User: The most distinctive residue at this site is a lysine on a target helix, which the starting nanobody meets with aspartates from CDR2. The target is the NADP-dependent 3-hydroxy acid dehydrogenase YdfG from unclassified Muribaculaceae, possibly just one domain of it.

Target sequence: MNILIIGATSGIGHCLWKYYVAKDHNVIVTGRRKELLENMAKNFPEHTHAILCDISHTKLLDNALASIIHKYGQIDLAIVCAGIGELNPNLDVETELSTLSVNVMGWANAVASIYRVFERQKSGHLVTVTSVQPSAIAY

Starting nanobody: QVQLVESGGGLVQSGDSLRLSCTASGRTFIIDKMGWYRQAPGKRRELVADISRGGSTDYADSVKGRFTISRDNTKDTVYLQMNSLKPEDTAVYYCNAATKEILFNYWGKGTQVTVSS

How do they fit together?

Model: All structures and binding effects here come from prediction, so they are plausible estimates and not measurements. Numbering is sequential along each chain, not by an antibody scheme.

That lysine is target K42, which forms salt bridges with binder D50 and D58. In CDR1, binder D32 pairs with target K34, and binder K33 with target E38. CDR3 lies along the target strand around A50 to L52 and reaches the helix carrying S67 and K71. Each mutant is compared with the reference, the best design so far, which is initially the starting nanobody.

User: What does D50R do in CDR2?

Model: Predicted binding is reduced. The aspartate pairs with target K42, whereas the arginine mutant has no reliable modelled pose. Putting a positive charge where it would face that lysine probably turns attraction into repulsion.

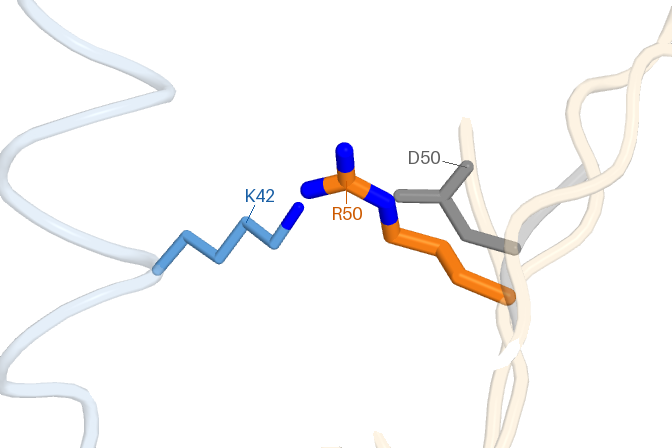
D50R near target K42, with the old side chain gray, the new one orange and target residues blue. Each close-up shows one of several predicted models, with close polar atoms joined by dashes; the text counts only contacts that most of the models share.

User: And L103F in CDR3?

Model: Predicted binding is essentially unchanged, so leucine stays. It rests against target K34, A50 and L52 and makes a backbone hydrogen bond with A50. Phenylalanine only grazes the strand, and the contacts don't explain why that costs so little.

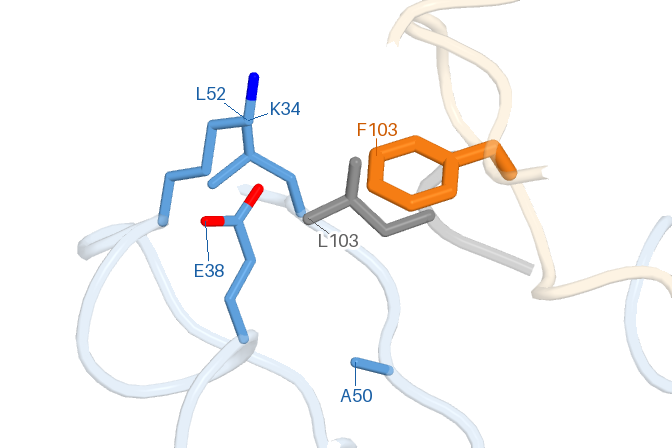
L103F with target K34, E38, A50 and L52.

User: What about D50W/D58G/L103T/Y106E?

Model: This mutant ranks worse and cannot be placed with confidence. It removes the aspartates that meet target K42 and shortens the leucine lying on the strand, while binder Y106 has little contact to lose. The lost charge pairing is a plausible cause, though no mutation is isolated.

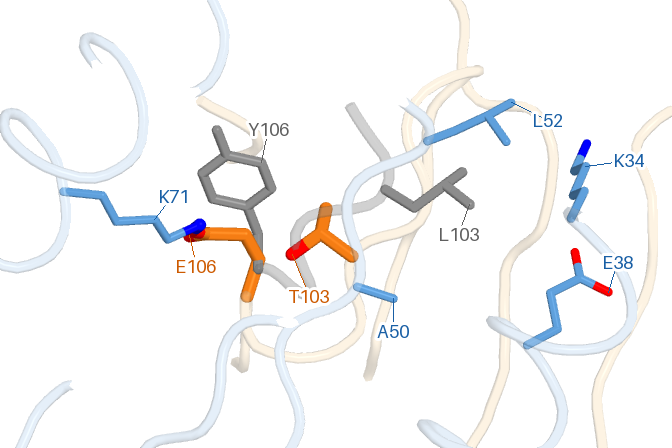
L103T and Y106E with target K34, E38, A50, L52 and K71.

User: How does Y106H fare alone?

Model: It ranks about level with the reference and is not kept. Either ring merely brushes target K71, suggesting a peripheral position. Binder L47 loses its contact with target K42, at no evident cost.

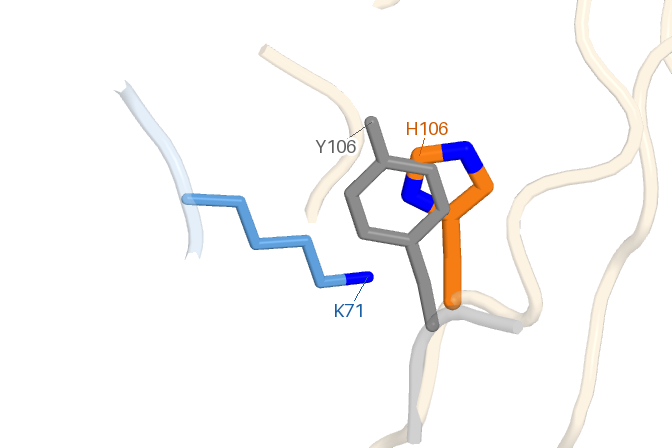
Y106H beside target K71.

User: What happens with F104Q?

Model: Computed binding hardly moves, and phenylalanine stays. The ring lies against target I51, S67 and K71, while glutamine finds no stable partner. Binder L103 picks up target E38, which may compensate. In this pose, the ring seems to contribute little.

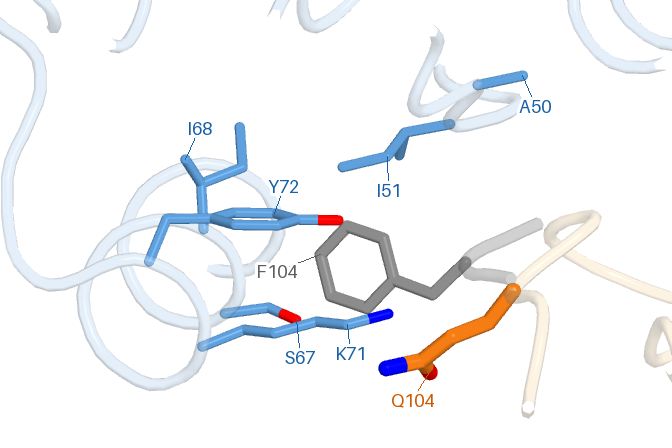
F104Q with target A50, I51, S67, I68, K71 and Y72.

User: And D32V in CDR1?

Model: It is expected to reduce affinity. Valine cannot replace the aspartate's salt bridge with target K34, and the model no longer settles on a pose. This suggests that an exposed charge pair helps position the nanobody.

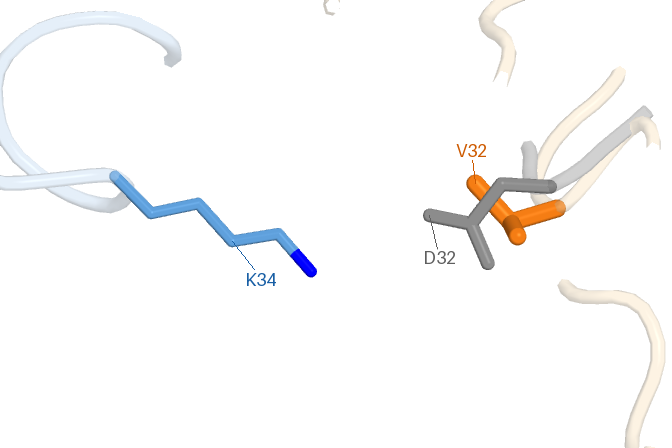
D32V beside target K34.

User: What about D50L/D58S/I102L/F104I?

Model: The combination is computed to be unfavorable, with no dependable pose. The CDR3 mutations keep hydrophobic side chains at positions that touch target I51, but the CDR2 mutations take away the acidic partners of target K42. I suspect the latter, although their effects can't be separated.

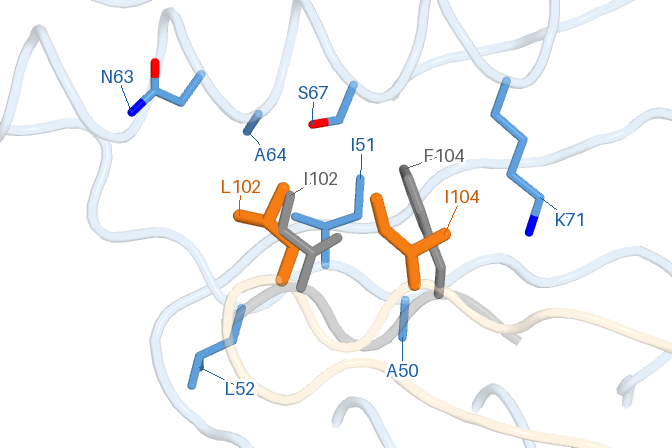
F104I and I102L with target A50, I51, L52, N63, A64, S67 and K71.

User: What does A98F do at the base of CDR3?

Model: Computed binding goes down. The alanine has no lasting target contact, so no lost interaction explains it, and the mutant's placement is uncertain. A bulky ring may crowd the loop or change its shape.

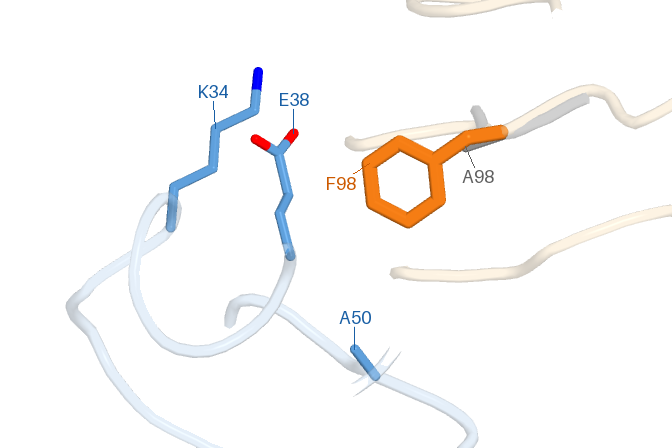
A98F laid onto the earlier design's pose, with target K34, E38 and A50.

User: And K33T/D58N/L103F/N105Q?

Model: It ranks worse, without a trustworthy pose. K33T removes the charge that pairs with target E38, and D58N neutralizes a partner of target K42. Binder N105 contacts target K71 through a backbone hydrogen bond, which glutamine could in principle keep. Since L103F is neutral alone, the missing charges are reasonable suspects.

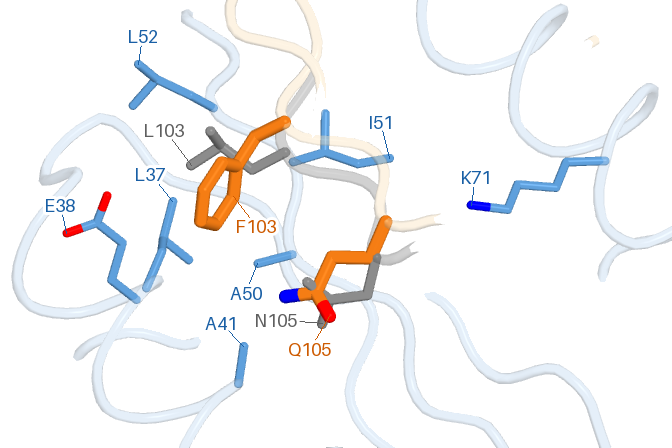
L103F and N105Q with target L37, E38, A41, A50, I51, L52 and K71.

User: How does N105Y do?

Model: Predicted binding is improved, and this mutant becomes the reference. Both residues make the same backbone hydrogen bond to target K71, so the contacts don't account for the gain. A ring may cover the neighboring helix surface better than a small amide does.

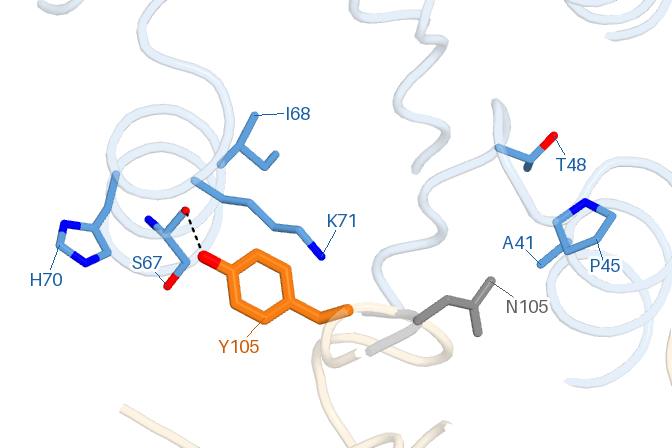
N105Y with target A41, P45, T48, S67, I68, H70 and K71.

User: On that background, what about D32V/D50E/D58G/E101N?

Model: Predicted binding is reduced, and the pose becomes uncertain. The mutant gives up the aspartates paired with target K34 and K42, while binder E101 only skims target L52. D32V is already unfavorable alone in the starting design, so this says little about whether glutamate can serve at binder position 50.

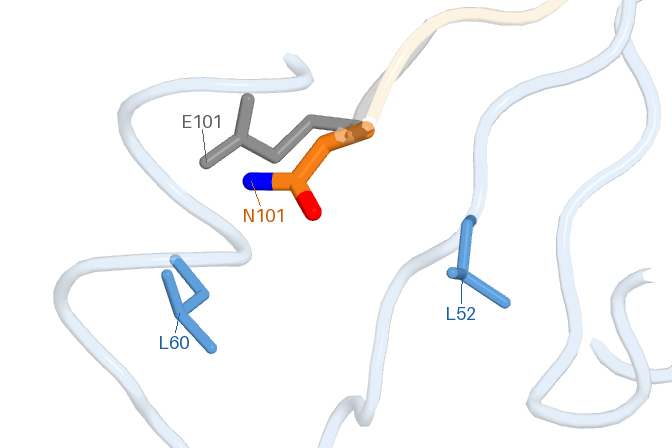
E101N with target L52 and L60.

User: And A98G/K100D/E101L/I102L?

Model: This set is expected to enhance affinity, and all of it carries forward. The clearest change is at binder position 101, where leucine replaces a barely engaged glutamate, nestles against target I51, C53 and A64, and makes a backbone hydrogen bond with L52. A nonpolar side chain plausibly suits this patch between strand and helix.

Binder L102 also reaches target A64, and binder Y105 gains target I68, while G98 and D100 make little or no contact. Binder R45 lets go of target P45 and E46, and binder L103 of target K34. The credit belongs to the set as a whole.

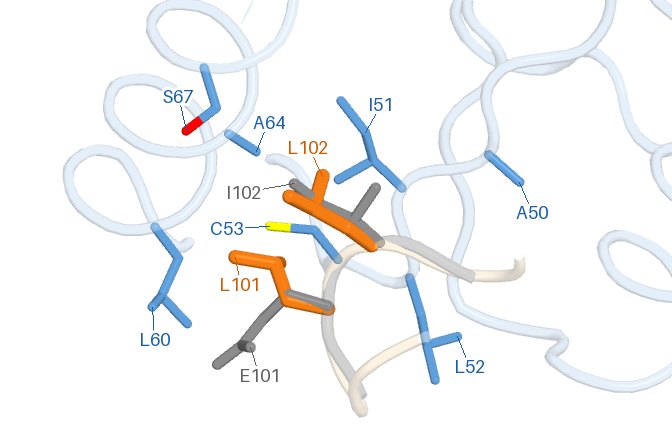
E101L and I102L with target A50, I51, L52, C53, L60, A64 and S67.

User: What does L101Y/L103F/F104I/Y105N do?

Model: Computed binding goes down. Binder positions 101 and 103 lose their close packing and their backbone hydrogen bonds to target L52 and A50. Binder F104, which in this reference lies against target E38, A41 and K42, becomes an isoleucine with no stable contact. Asparagine at 105 gives up target S67 and I68 and only brushes K71. New contacts elsewhere, including a backbone bond from binder L102 to target L52, apparently don't make up for the loosened loop.

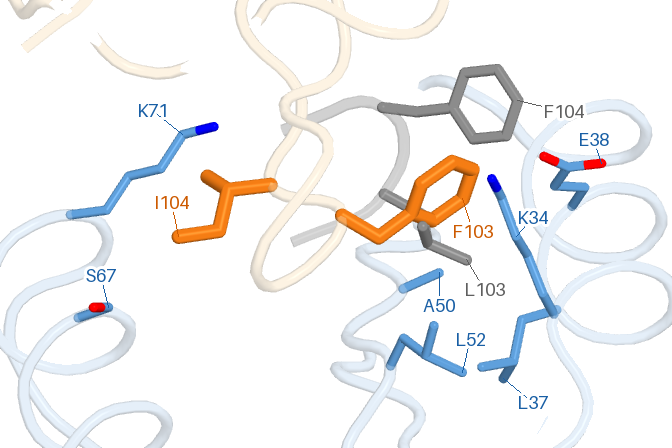
L103F and F104I with target K34, L37, E38, A50, L52, S67 and K71.

User: And D50S/D100N/L102F/Y105F?

Model: The mutant ranks worse. Serine loses the salt bridge to target K42, and phenylalanine at 105 loses the hydrogen bond to the backbone of target S67, though it still touches K71. Binder F102 spreads over target I51, A64 and S67, and position 100 stays marginal. The lost polar contacts may outweigh the added packing, but none is tested alone here.

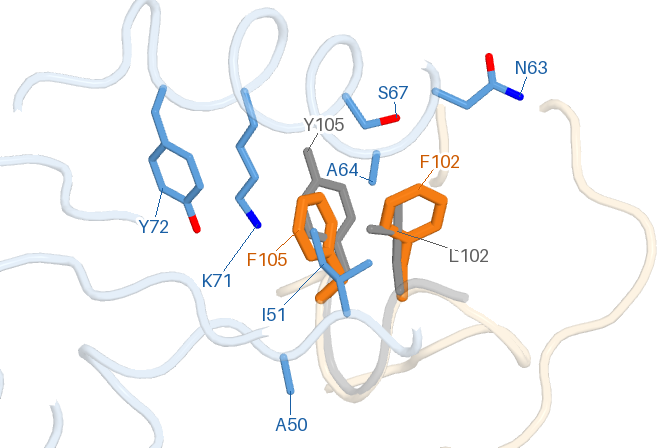
Y105F and L102F with target A50, I51, N63, A64, S67, K71 and Y72.

User: What about F104L by itself?

Model: Predicted binding is sharply reduced, and no convincing pose remains. The reference's ring covers target E38, A41 and K42, and leucine may lack the reach and flat face to do so. Glutamine is tolerated in the starting design, but there the ring faces a different surface, so the importance of this position seems to depend on the pose.

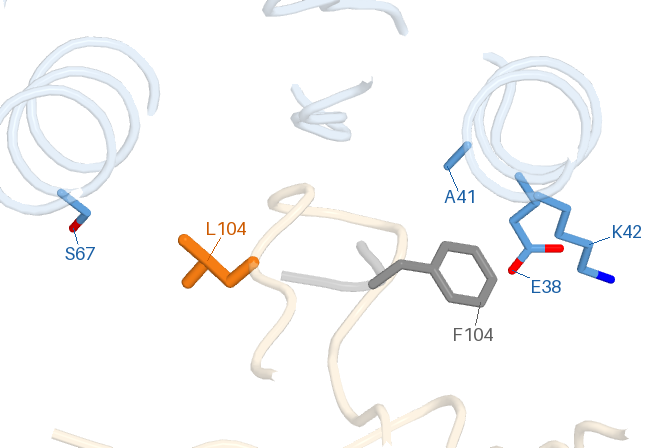
F104L laid onto the earlier design's pose, with target E38, A41, K42 and S67.

User: And F104Y?

Model: It ranks far better and becomes the reference. Tyrosine covers the same target residues, E38, A41 and K42. Around it, binder Y37 gains a hydrogen bond to the backbone of target K42, binder R45 regains its salt bridge with target E46, and binder L103 reaches target E38. Meanwhile, binder L102 leaves target A64, and binder Y105 loses its hydrogen bonds to target S67 and K71.

The hydroxyl may suit these charged surroundings and shift the seating, but it has no identified hydrogen bond, so the size of the gain is only partly explained.

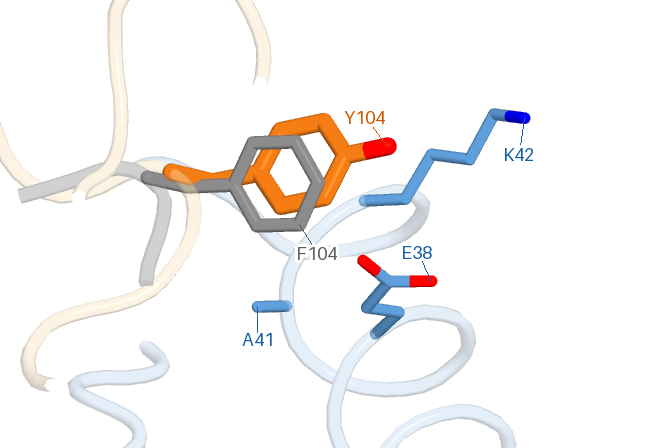
F104Y with target E38, A41 and K42.

User: What does L101I do?

Model: It is computed to be strongly unfavorable. Leucine contacts target I51, L60 and A64. Isoleucine keeps L60 and the backbone hydrogen bond with L52 but loses I51 and A64. Elsewhere, the bond from binder Y37 to target K42 disappears, although some earlier contacts return. Branching closer to the backbone probably fits this patch poorly, so hydrophobicity alone seems insufficient.

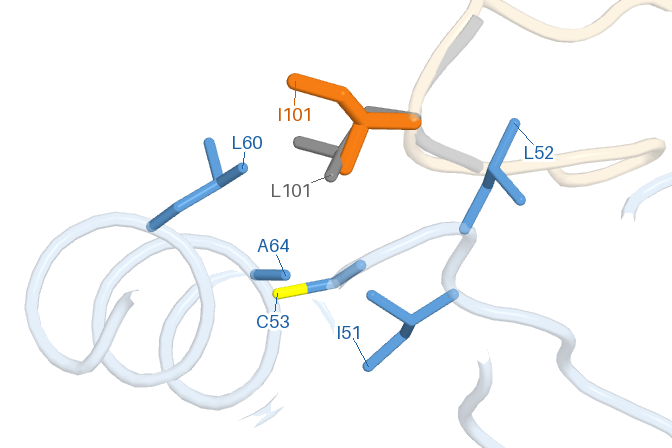
L101I with target I51, L52, C53, L60 and A64.

User: Which design is best overall, and what does this target want from a binder?

Model: The best carries A98G/K100D/E101L/I102L/F104Y/N105Y. It ranks far better than the start and has a confidently predicted interface.

Final nanobody: QVQLVESGGGLVQSGDSLRLSCTASGRTFIIDKMGWYRQAPGKRRELVADISRGGSTDYADSVKGRFTISRDNTKDTVYLQMNSLKPEDTAVYYCNAGTDLLLYYYWGKGTQVTVSS

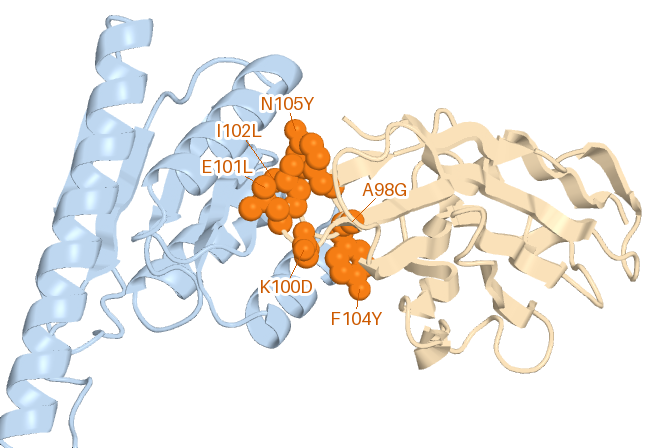
The final complex, with the target pale blue, the binder pale orange and side chains that differ from the start as orange spheres.

The predictions favor charge matching along the target's K34 to K42 helix: binder D32 for K34, K33 for E38, and D50 and D58 for K42. Single mutations support D32 and D50, while K33 and D58 change only in combinations. The framework adds support, with binder Y37 and W107 on target P45, and binder R44 and R45 paired with target D24 and E46.

In CDR3, they favor leucine at 101 against target I51, L60 and A64, and tyrosine at 104 across target E38, A41 and K42. Binder L101 and L103 tie the loop to the target strand through backbone hydrogen bonds, although 103 tolerates phenylalanine in the starting design. Tyrosine is preferred to asparagine at 105, where it ends up against target H49, I68, K71 and Y72, beside binder L102 on I68.

To preserve predicted affinity, avoid removing or reversing the acidic charges that face the target's lysines, adding bulk at binder position 98, or substituting isoleucine at 101 or leucine at 104.